The target is the small ribosomal subunit protein bS20 from Actinomycetes. The site considered here covers the end of one helix, the loop that follows it and the start of the next helix, together with residues near the C-terminus.

Target sequence: MFEAPPLSSHEWPGERARTPTADQKDTQFDMANIKSQIKRNKQNEKAHERNKAVKTALKSAVRKFREAAETGDKETALEAGRLAAKKLDKAVSKGVIHKNQAANRKSAIAKKAASL

The binder is a nanobody of 124 residues, starting from this sequence: DVQLVESGGGLVQPGGSLRLSCAASGFTFSDYTMSWFRQAPGKEREFIGAISSSGIYAYYAVSEKGRFTISRDNSKNTLYLQMNSLRPEDTAVYYCAARDRGRDGYGESYYKYWGQGTLVTVSS

Predicted structure:
Amino acid sequence: MFEAPPLSSHEWPGERARTPTADQKDTQFDMANIKSQIKRNKQNEKAHERNKAVKTALKSAVRKFREAAETGDKETALEAGRLAAKKLDKAVSKGVIHKNQAANRKSAIAKKAASL
Amino acid sequence: DVQLVESGGGLVQPGGSLRLSCAASGFTFSDYTMSWFRQAPGKEREFIGAISSSGIYAYYAVSEKGRFTISRDNSKNTLYLQMNSLRPEDTAVYYCAARDRGRDGYGESYYKYWGQGTLVTVSS
């Protein structure tokens, strides 16, 4: 923890005295802002790692759909597409991707599977 | 200088097994969906099955009824067809073919590269 700022307390009361509450609030506010920034940075790092794992699982599911579709096997592609759509919906609920991104991707998957 | 070269054909008795290989060169094998076709005397060329570019998925025509297995080894640029419980009606020239993995359909016009074929004769 950082030290409190400067020592305006040795002066005689009056024109140069600042209210101790204001100075204490400013110092505590500064420490609280630093502590809050550190906490926010740690939370952002944790969210980044969780989002990376979700994105990796999503990429894997979409790849499996594309591979199934390569063979022209409609039943296998429909099942792999259903699983990919489920992961897209979960990624939206976890805040990893926007709902419009998920809707566009799901529509493309369904269209490709139906064309088989 | 793209080549697909089938091998492993020959004479086999009914009920026997045979494994065909297709050696690929001159292109990035792992970017392609691979398929097997066959053509019996006097008939049109017929689709047997396809395998995805990584080999995770294979799809088979209903006519083979679970007797054939397609596999690939991308480290050796080789496609395989394992044929079991062979019957006289399986007598044909067998072809491997490559299709860009982004293409749909099994029509022959979708396949960019074709092998020369290997003859399989099933007879007692």
């Amino acid at each position: 923890m950082f030290e409190a700022p400067p020592l305006s307390s040795h002066e005689w009361p009056g024109e140069r005295a600042r209210t101790p509450t204001a100075d204490q609030k400013d110092t505590q506010f500064d420490m609280a802002n630093i502590k809050s920034q550190i906490k926010r940075n740690k939370q952002n790092e944790k969210a980044h790692e969780r989002n990376k794992a979700v994105k990796t699982a999503l990429k894997s599911a979409v790849r499996k759909f594309r591979e199934a579709a390569e063979t022209g096997d409609k039943e296998t592609a429909l099942e792999a597409g259903r699983l990919a759509a489920k992961k897209l919906d979960k990624a939206v609920s976890k805040g990893v991707i926007h709902k419009n991104q998920a809707a566009n991707r799901k529509s493309a998957i369904a269209k490709k599977a139906a064309s088989l | 200088d793209v080549q697909l070269v089938e091998s492993g054909g020959g004479l086999v008795q009914p009920g026997g097994s045979l494994r065909l290989s297709c050696a690929a060169s001159g292109f990035t094998f792992s970017d392609y969906t691979m398929s097997w076709f066959r053509q019996a005397p006097g008939k049109e060329r017929e689709f047997i099955g396809a395998i995805s570019s990584s080999g995770i998925y294979a799809y088979y025509a209903v006519s083979e009824k679970g007797r054939f297995t397609i596999s690939r080894d991308n480290s050796k640029n080789t496609l395989y067809l394992q044929m079991n419980s062979l019957r006289p009606e399986d007598t044909a020239v067998y072809y491997c073919a490559a299709r860009d993995r982004g293409r749909d359909g099994y029509g022959e016009s979708y396949y960019k590269y074709w092998g020369q074929g290997t003859l399989v004769t099933v007879s007692s």

Residues are numbered sequentially along each chain, without an antibody numbering scheme. All structures and binding outcomes here are computed predictions, and none has been measured.

In the starting model, CDR2 supplies most of the contacts. Binder Ser52 and Ser54 hydrogen bond to target Glu67, binder Ser53 hydrogen bonds to target Glu70, and binder Tyr57 and Tyr59 lie against the neighbouring surface. From CDR3, Arg99 bonds to the backbone of target Glu70, Arg101 rests against the same residue, and Asp104 forms a salt bridge with target Lys112. Each round mutates the running best and is compared with it.

The first round evaluates S52T, and the resulting nanobody is predicted to bind about as tightly as the starting design. Binder Ser52 lies against target Glu67 and Glu70. Threonine retains a hydroxyl and the hydrogen bond to Glu67, but the Glu70 contact goes and the pose shifts. Among other changes, binder Ser53 loses its hydrogen bonds to target Glu70 while binder Arg99 gains a salt bridge to it. Gains and losses may cancel, and serine stays.

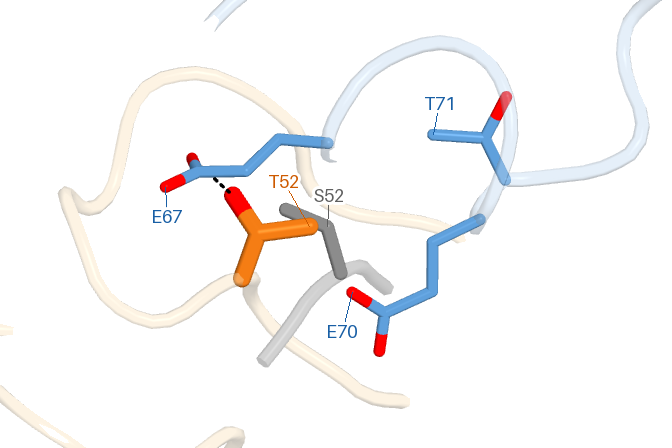
S52T beside target Glu67, Glu70 and Thr71, with the old side chain in gray, the new one in orange and target residues in blue. Here and below, any dashes link polar atoms that lie close in one sampled model; a bond that most other predictions lack is treated as absent in the text.

Binding by the S52K variant is predicted to trail that of the running best by a wide margin. Lysine might seem a natural partner for the two target glutamates that serine touches, yet no reliable complex emerges. A plausible reading is that the long chain cannot fit so close to the helix, whatever its charge.

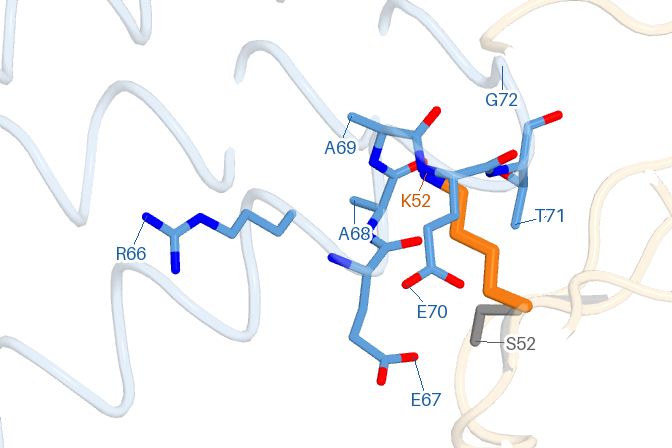
S52K laid onto the earlier pose, with target residues Arg66 through Gly72.

The expected effect of S52P is that binding gets much weaker. The model cannot place this variant with confidence, so we reason from chemistry. Proline is compact, but it has no hydroxyl to offer target Glu67, and its ring restricts the backbone in a way that may distort CDR2.

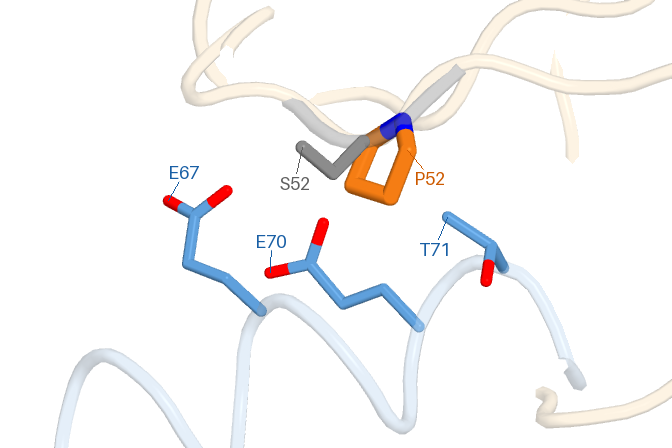
S52P on the earlier pose, near target Glu67, Glu70 and Thr71.

Next comes S52Q, and the result is modelled as a far looser binder than the running best, with no dependable pose. Glutamine can donate hydrogen bonds, but its amide sits farther from the backbone than the serine hydroxyl and may overshoot target Glu67. The starting design remains the running best.

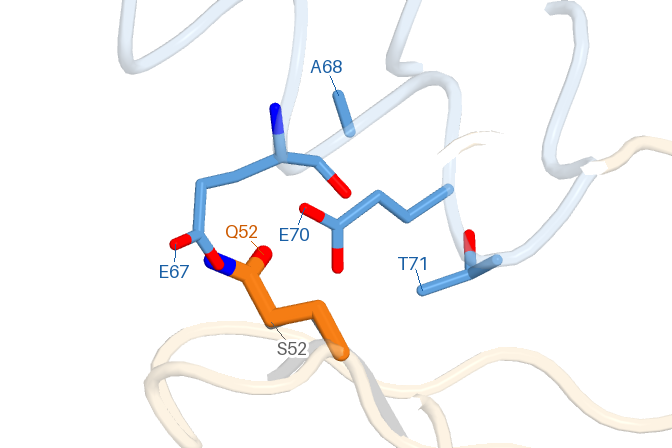
S52Q on the earlier pose, with target Glu67, Ala68, Glu70 and Thr71.

Predicted binding by the T33V variant surpasses that of the running best. Binder Thr33, in CDR1, only grazes target Glu70, whereas valine packs against it, and binder Ser52 gives up its own contact with that residue. The mutation exchanges a hydroxyl for a methyl at nearly constant size. Glutamate has a nonpolar stem beneath its charged tip, which may be what suits valine. T33V is carried forward.

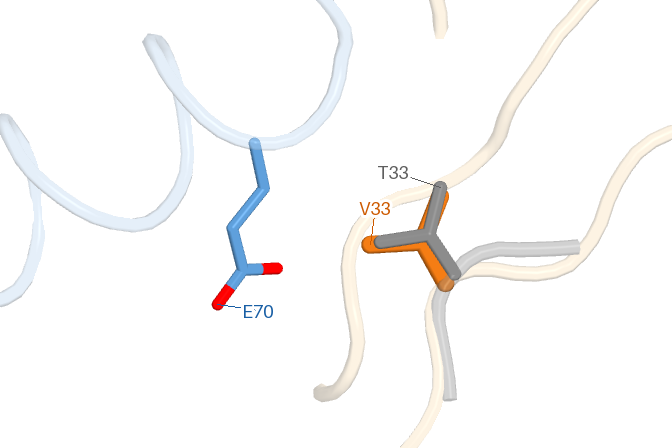
T33V beside target Glu70.

The computed effect of V33K is that binding gets much weaker. The compact valine that rests on target Glu70 becomes a long, charged chain, and no trustworthy pose remains. Opposite charge apparently cannot make up for a poor fit.

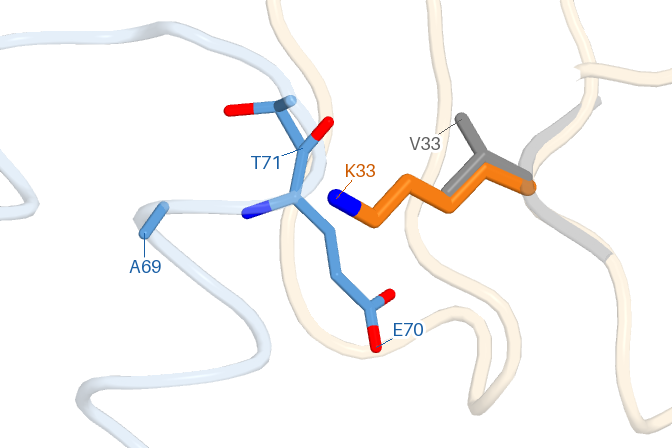
V33K laid onto the earlier pose, with target Ala69, Glu70 and Thr71.

With Y59N under evaluation, the nanobody is predicted to be about as tight a binder as the running best. In that design, Tyr59 of CDR2 leans on target Asp73. Asparagine keeps this contact, touches target Thr71 and hydrogen bonds to its backbone. A small amide thus seems able to stand in for the ring, but it brings no clear advantage, and tyrosine is retained.

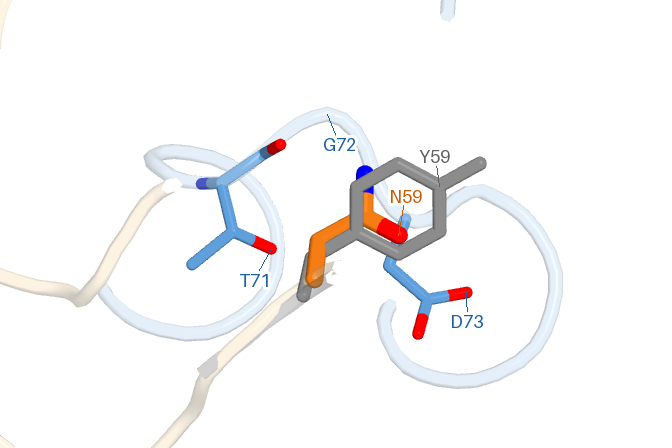
Y59N with target Thr71, Gly72 and Asp73.

Binding by the V33D variant is expected to fall far behind that of the running best. There is no convincing complex to inspect. Aspartate is close to valine in size, so the likelier trouble is a negative charge placed where a nonpolar group meets target Glu70.

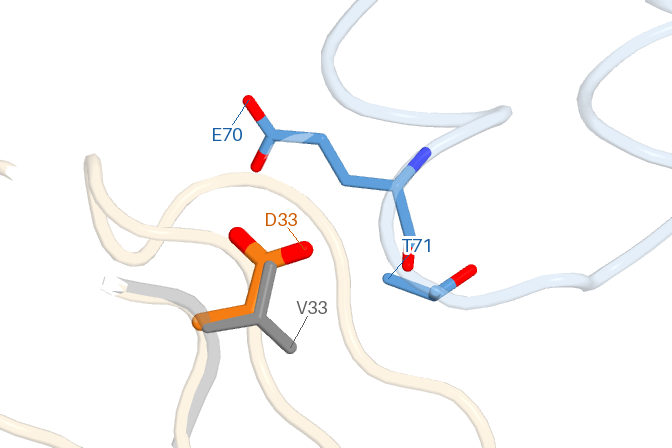
V33D on the earlier pose, near target Glu70 and Thr71.

The predicted effect of S52Y, R99I and R103N together is that binding gets much weaker. In the running best, binder Ser52 bonds to target Glu67, binder Arg99 bonds to the backbone of target Glu70, and binder Arg103 just brushes that glutamate. The variant adds bulk in CDR2, removes two positive charges from CDR3 and has no credible pose. This round alone cannot divide the blame.

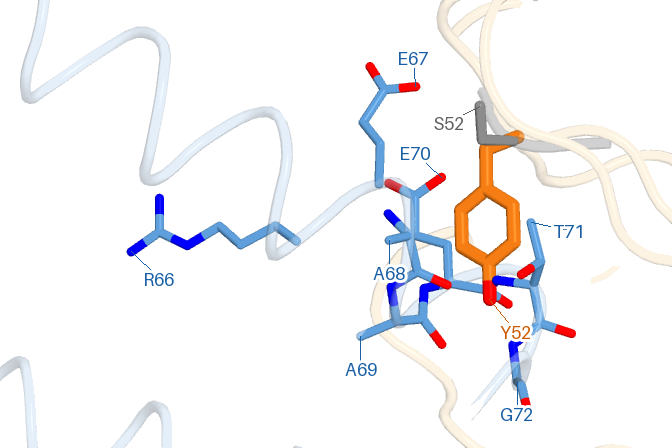
S52Y from the triple mutant, laid onto the earlier pose with target Arg66 through Gly72.

The next mutation is V33Y, and the computed result is a far looser binder than the running best. Its placement is uncertain, but a large aromatic ring probably overfills the space that valine occupies against target Glu70. Valine stays.

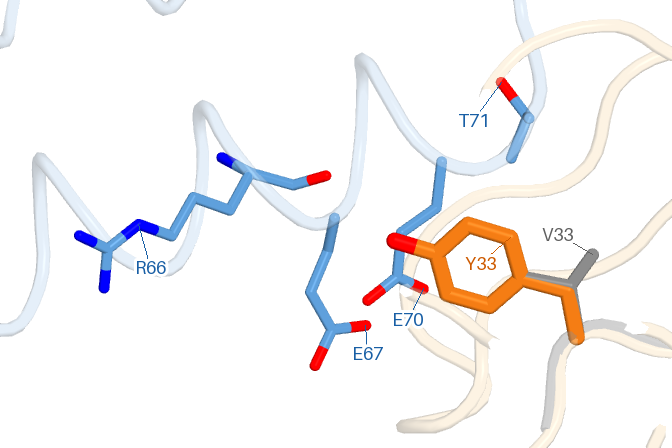
V33Y on the earlier pose, with target Arg66, Glu67, Glu70 and Thr71.

Binding by the variant carrying S52Y alone is predicted to lag far behind that of the running best, again without a reliable pose. Tyrosine has a hydroxyl, but carries it on a rigid ring that presumably cannot reproduce serine's close approach to target Glu67. This mutation is enough to account for the triple mutant's result, which leaves the separate effects of R99I and R103N unknown.

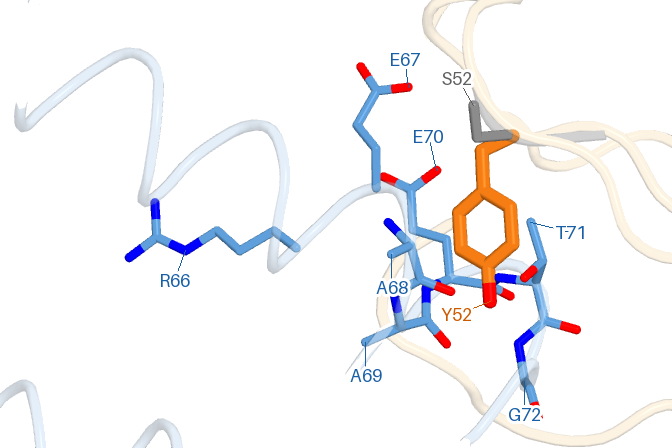
S52Y alone on the earlier pose, with target Arg66 through Gly72.

The modelled effect of combining S54D, Y57L and Y106F is that binding gets much weaker. Beforehand, binder Ser54 hydrogen bonds to target Glu67, and binder Tyr57 spreads across target Lys64, Glu67, Ala68 and Thr76. Binder Tyr106, in CDR3, bonds to the backbone of target Thr71 and Gly72. The variant cannot be placed with confidence. Charge repulsion from aspartate, the smaller surface of leucine and the missing hydroxyl of phenylalanine could each contribute.

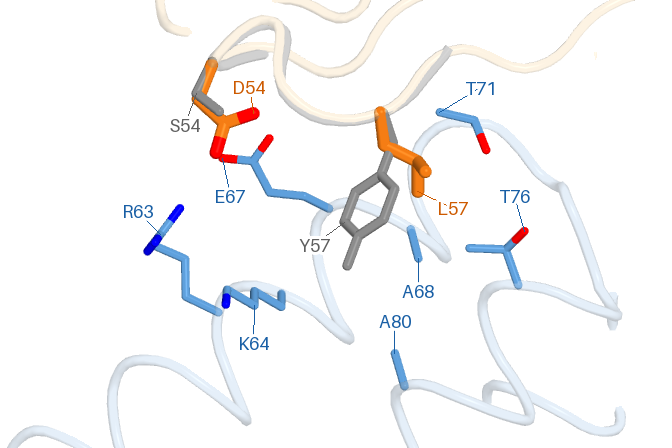
Y57L and S54D on the earlier pose, with target residues including Lys64, Glu67, Ala68 and Thr76.

Now S53N, R99Y and Y106T are evaluated together, and the product is predicted to bind far more loosely than the running best. All three original residues make hydrogen bonds: binder Ser53 and Arg99 to target Glu70, and binder Tyr106 to the target backbone just beyond it. No dependable complex is found, perhaps because several bonds around the helix end are disturbed at once. None of these mutations is kept.

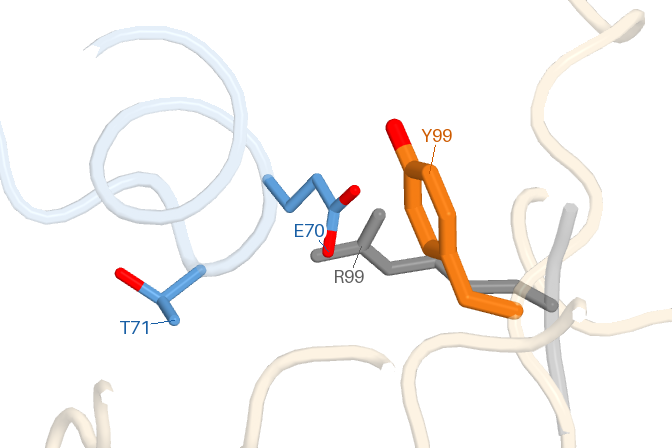
R99Y laid onto the earlier pose, near target Glu70 and Thr71.

Binding by the variant with S53T, I56G and R101A is predicted to surpass that of the running best. Binder Thr53 preserves serine's backbone and side-chain hydrogen bonds to target Glu70 and adds packing against it. Binder Gly56 and Ala101 hardly reach target Glu67 and Glu70, respectively, where their larger predecessors rested. Meanwhile, binder Tyr57 leaves target Lys64, gains contact with target Thr71 and Asp73, and hydrogen bonds to the latter. The added methyl or the resettled tyrosine may explain the gain, but no single mutation can be credited. All three are carried forward.

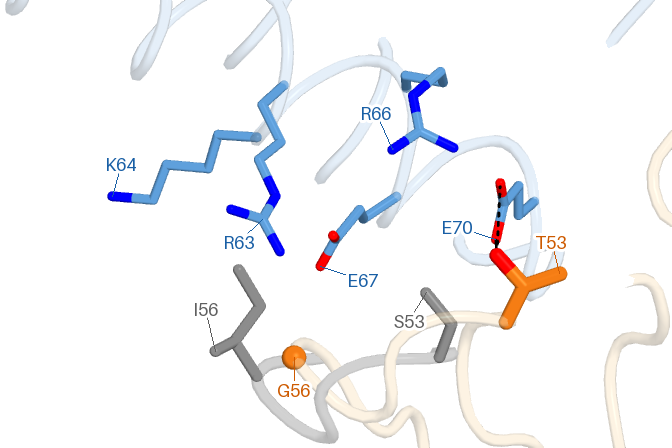
S53T and I56G with target Arg63, Lys64, Arg66, Glu67 and Glu70.

The expected effect of R103A is that binding gets stronger. Arginine and alanine at this CDR3 position both only skim target Lys112, so direct contacts do not explain the result. Elsewhere, binder Tyr59 gains packing against target Thr71 and Gly72, and binder Tyr106 against target Thr71. Removing a long, positive side chain near a lysine may let the loops settle more closely. R103A joins the running best.

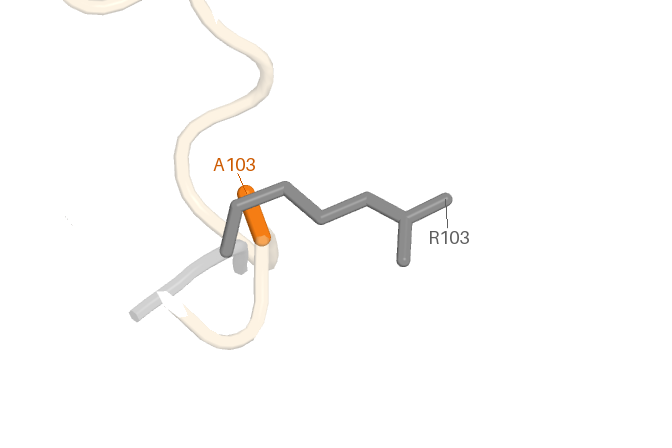
R103A, with no target residue close enough to be drawn.

When S52F is evaluated, the outcome is a far looser predicted binder than the running best. Binder Ser52 at this stage touches target Glu67 without a hydrogen bond, yet phenylalanine still leaves the model without a reliable pose. This supports the inference that space is a major constraint here.

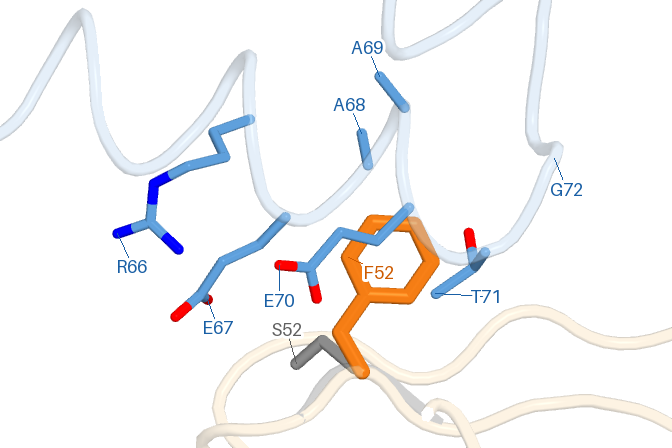
S52F on the earlier pose, with target Arg66 through Gly72.

Computed binding by the G56H variant resembles that of the running best. Where glycine scarcely meets target Glu67, histidine reaches out to hydrogen bond with target Arg63. Binder Ser52 regains its bond to target Glu67, but binder Tyr106 loses one to target Lys112. The exchange appears roughly even, and glycine stays.

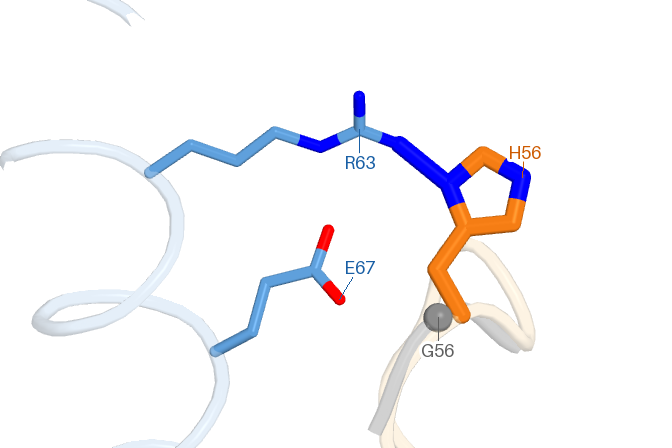
G56H with target Arg63 and Glu67.

The predicted effect of A50Q is that binding gets much weaker. Binder Ala50, in CDR2, sits against target Thr71. Glutamine keeps that contact and adds a hydrogen bond to the Thr71 backbone. However, binder Tyr59 loses its packing with target Thr71 and Gly72, and binder Tyr106 loses its bond to target Lys112. The larger side chain seems to make its new bond at the expense of its neighbours, and alanine is retained.

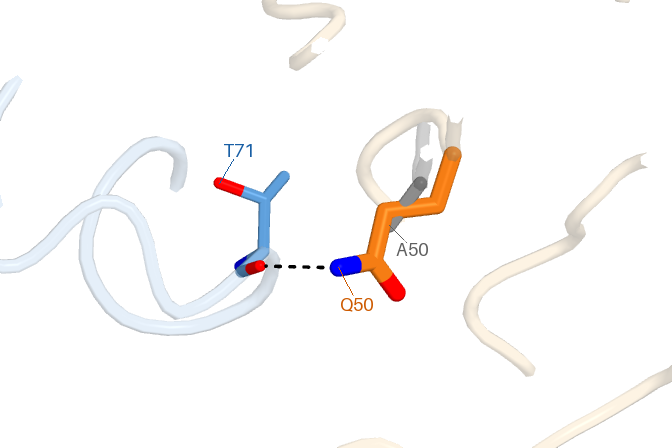
A50Q beside target Thr71.

It is the set G56N, Y57N and R99H that is evaluated next, and the nanobody is predicted to bind far more loosely than the running best. Binder Asn56, like glycine, makes only glancing contact with target Glu67. Binder Asn57 still touches target Glu67 and Ala68 and bonds to target Thr71, but lacks tyrosine's packing and hydrogen bonds with target Asp73 and Thr76. Binder His99 holds no consistent contact in place of arginine's bond to the target Glu70 backbone. The losses at binder positions 57 and 99 are the likely causes, though neither is tested alone.

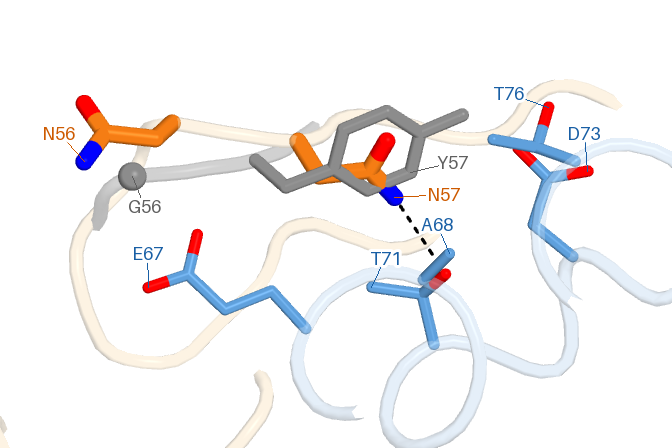
Y57N and G56N with target Glu67, Ala68, Thr71, Asp73 and Thr76.

The best design overall carries T33V, S53T, I56G, R101A and R103A. It is predicted to bind far better than the starting design, and its interface is modelled with moderate confidence.

Final sequence: DVQLVESGGGLVQPGGSLRLSCAASGFTFSDYVMSWFRQAPGKEREFIGAISTSGGYAYYAVSEKGRFTISRDNSKNTLYLQMNSLRPEDTAVYYCAARDAGADGYGESYYKYWGQGTLVTVSS

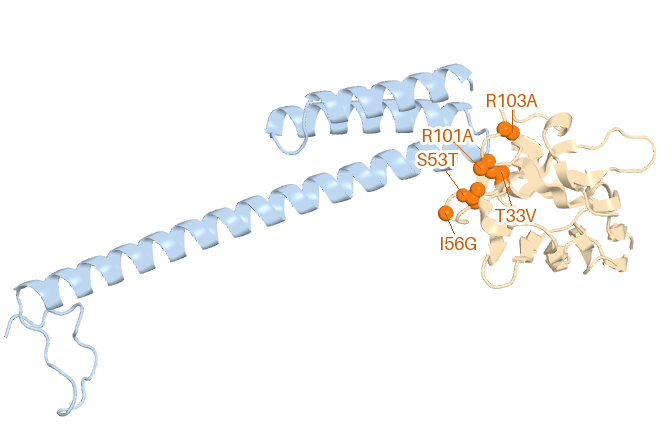
The whole final complex, with the target in pale blue, the binder in pale orange and the side chains that differ from the start as orange spheres.

Against this target, the predictions favor small side chains fitted closely around target Glu67, Glu70 and Thr71. On the binder, that means a compact nonpolar valine at 33, alanine at 50, serine or threonine at 52, and hydroxyl-bearing Thr53 and Ser54 to hydrogen bond with the glutamates. Longer binder residues surround this core: Tyr57 bonds to target Asp73 and Thr76, Arg99 to the backbone of target Glu70, and Tyr106 to target Lys112 and the backbone of target Ala69. The case for keeping Ser54 and these three rests on modelled contacts and combined mutations.

At the edges, the predictions accept tyrosine or asparagine at binder position 59 and glycine or histidine at 56, and they prefer alanine to arginine at 103. They disfavor long or bulky residues and proline at 52, charged or large residues at 33, and glutamine at 50. A complementary charge or an extra hydrogen bond appears to be of little use here unless the side chain that brings it also fits.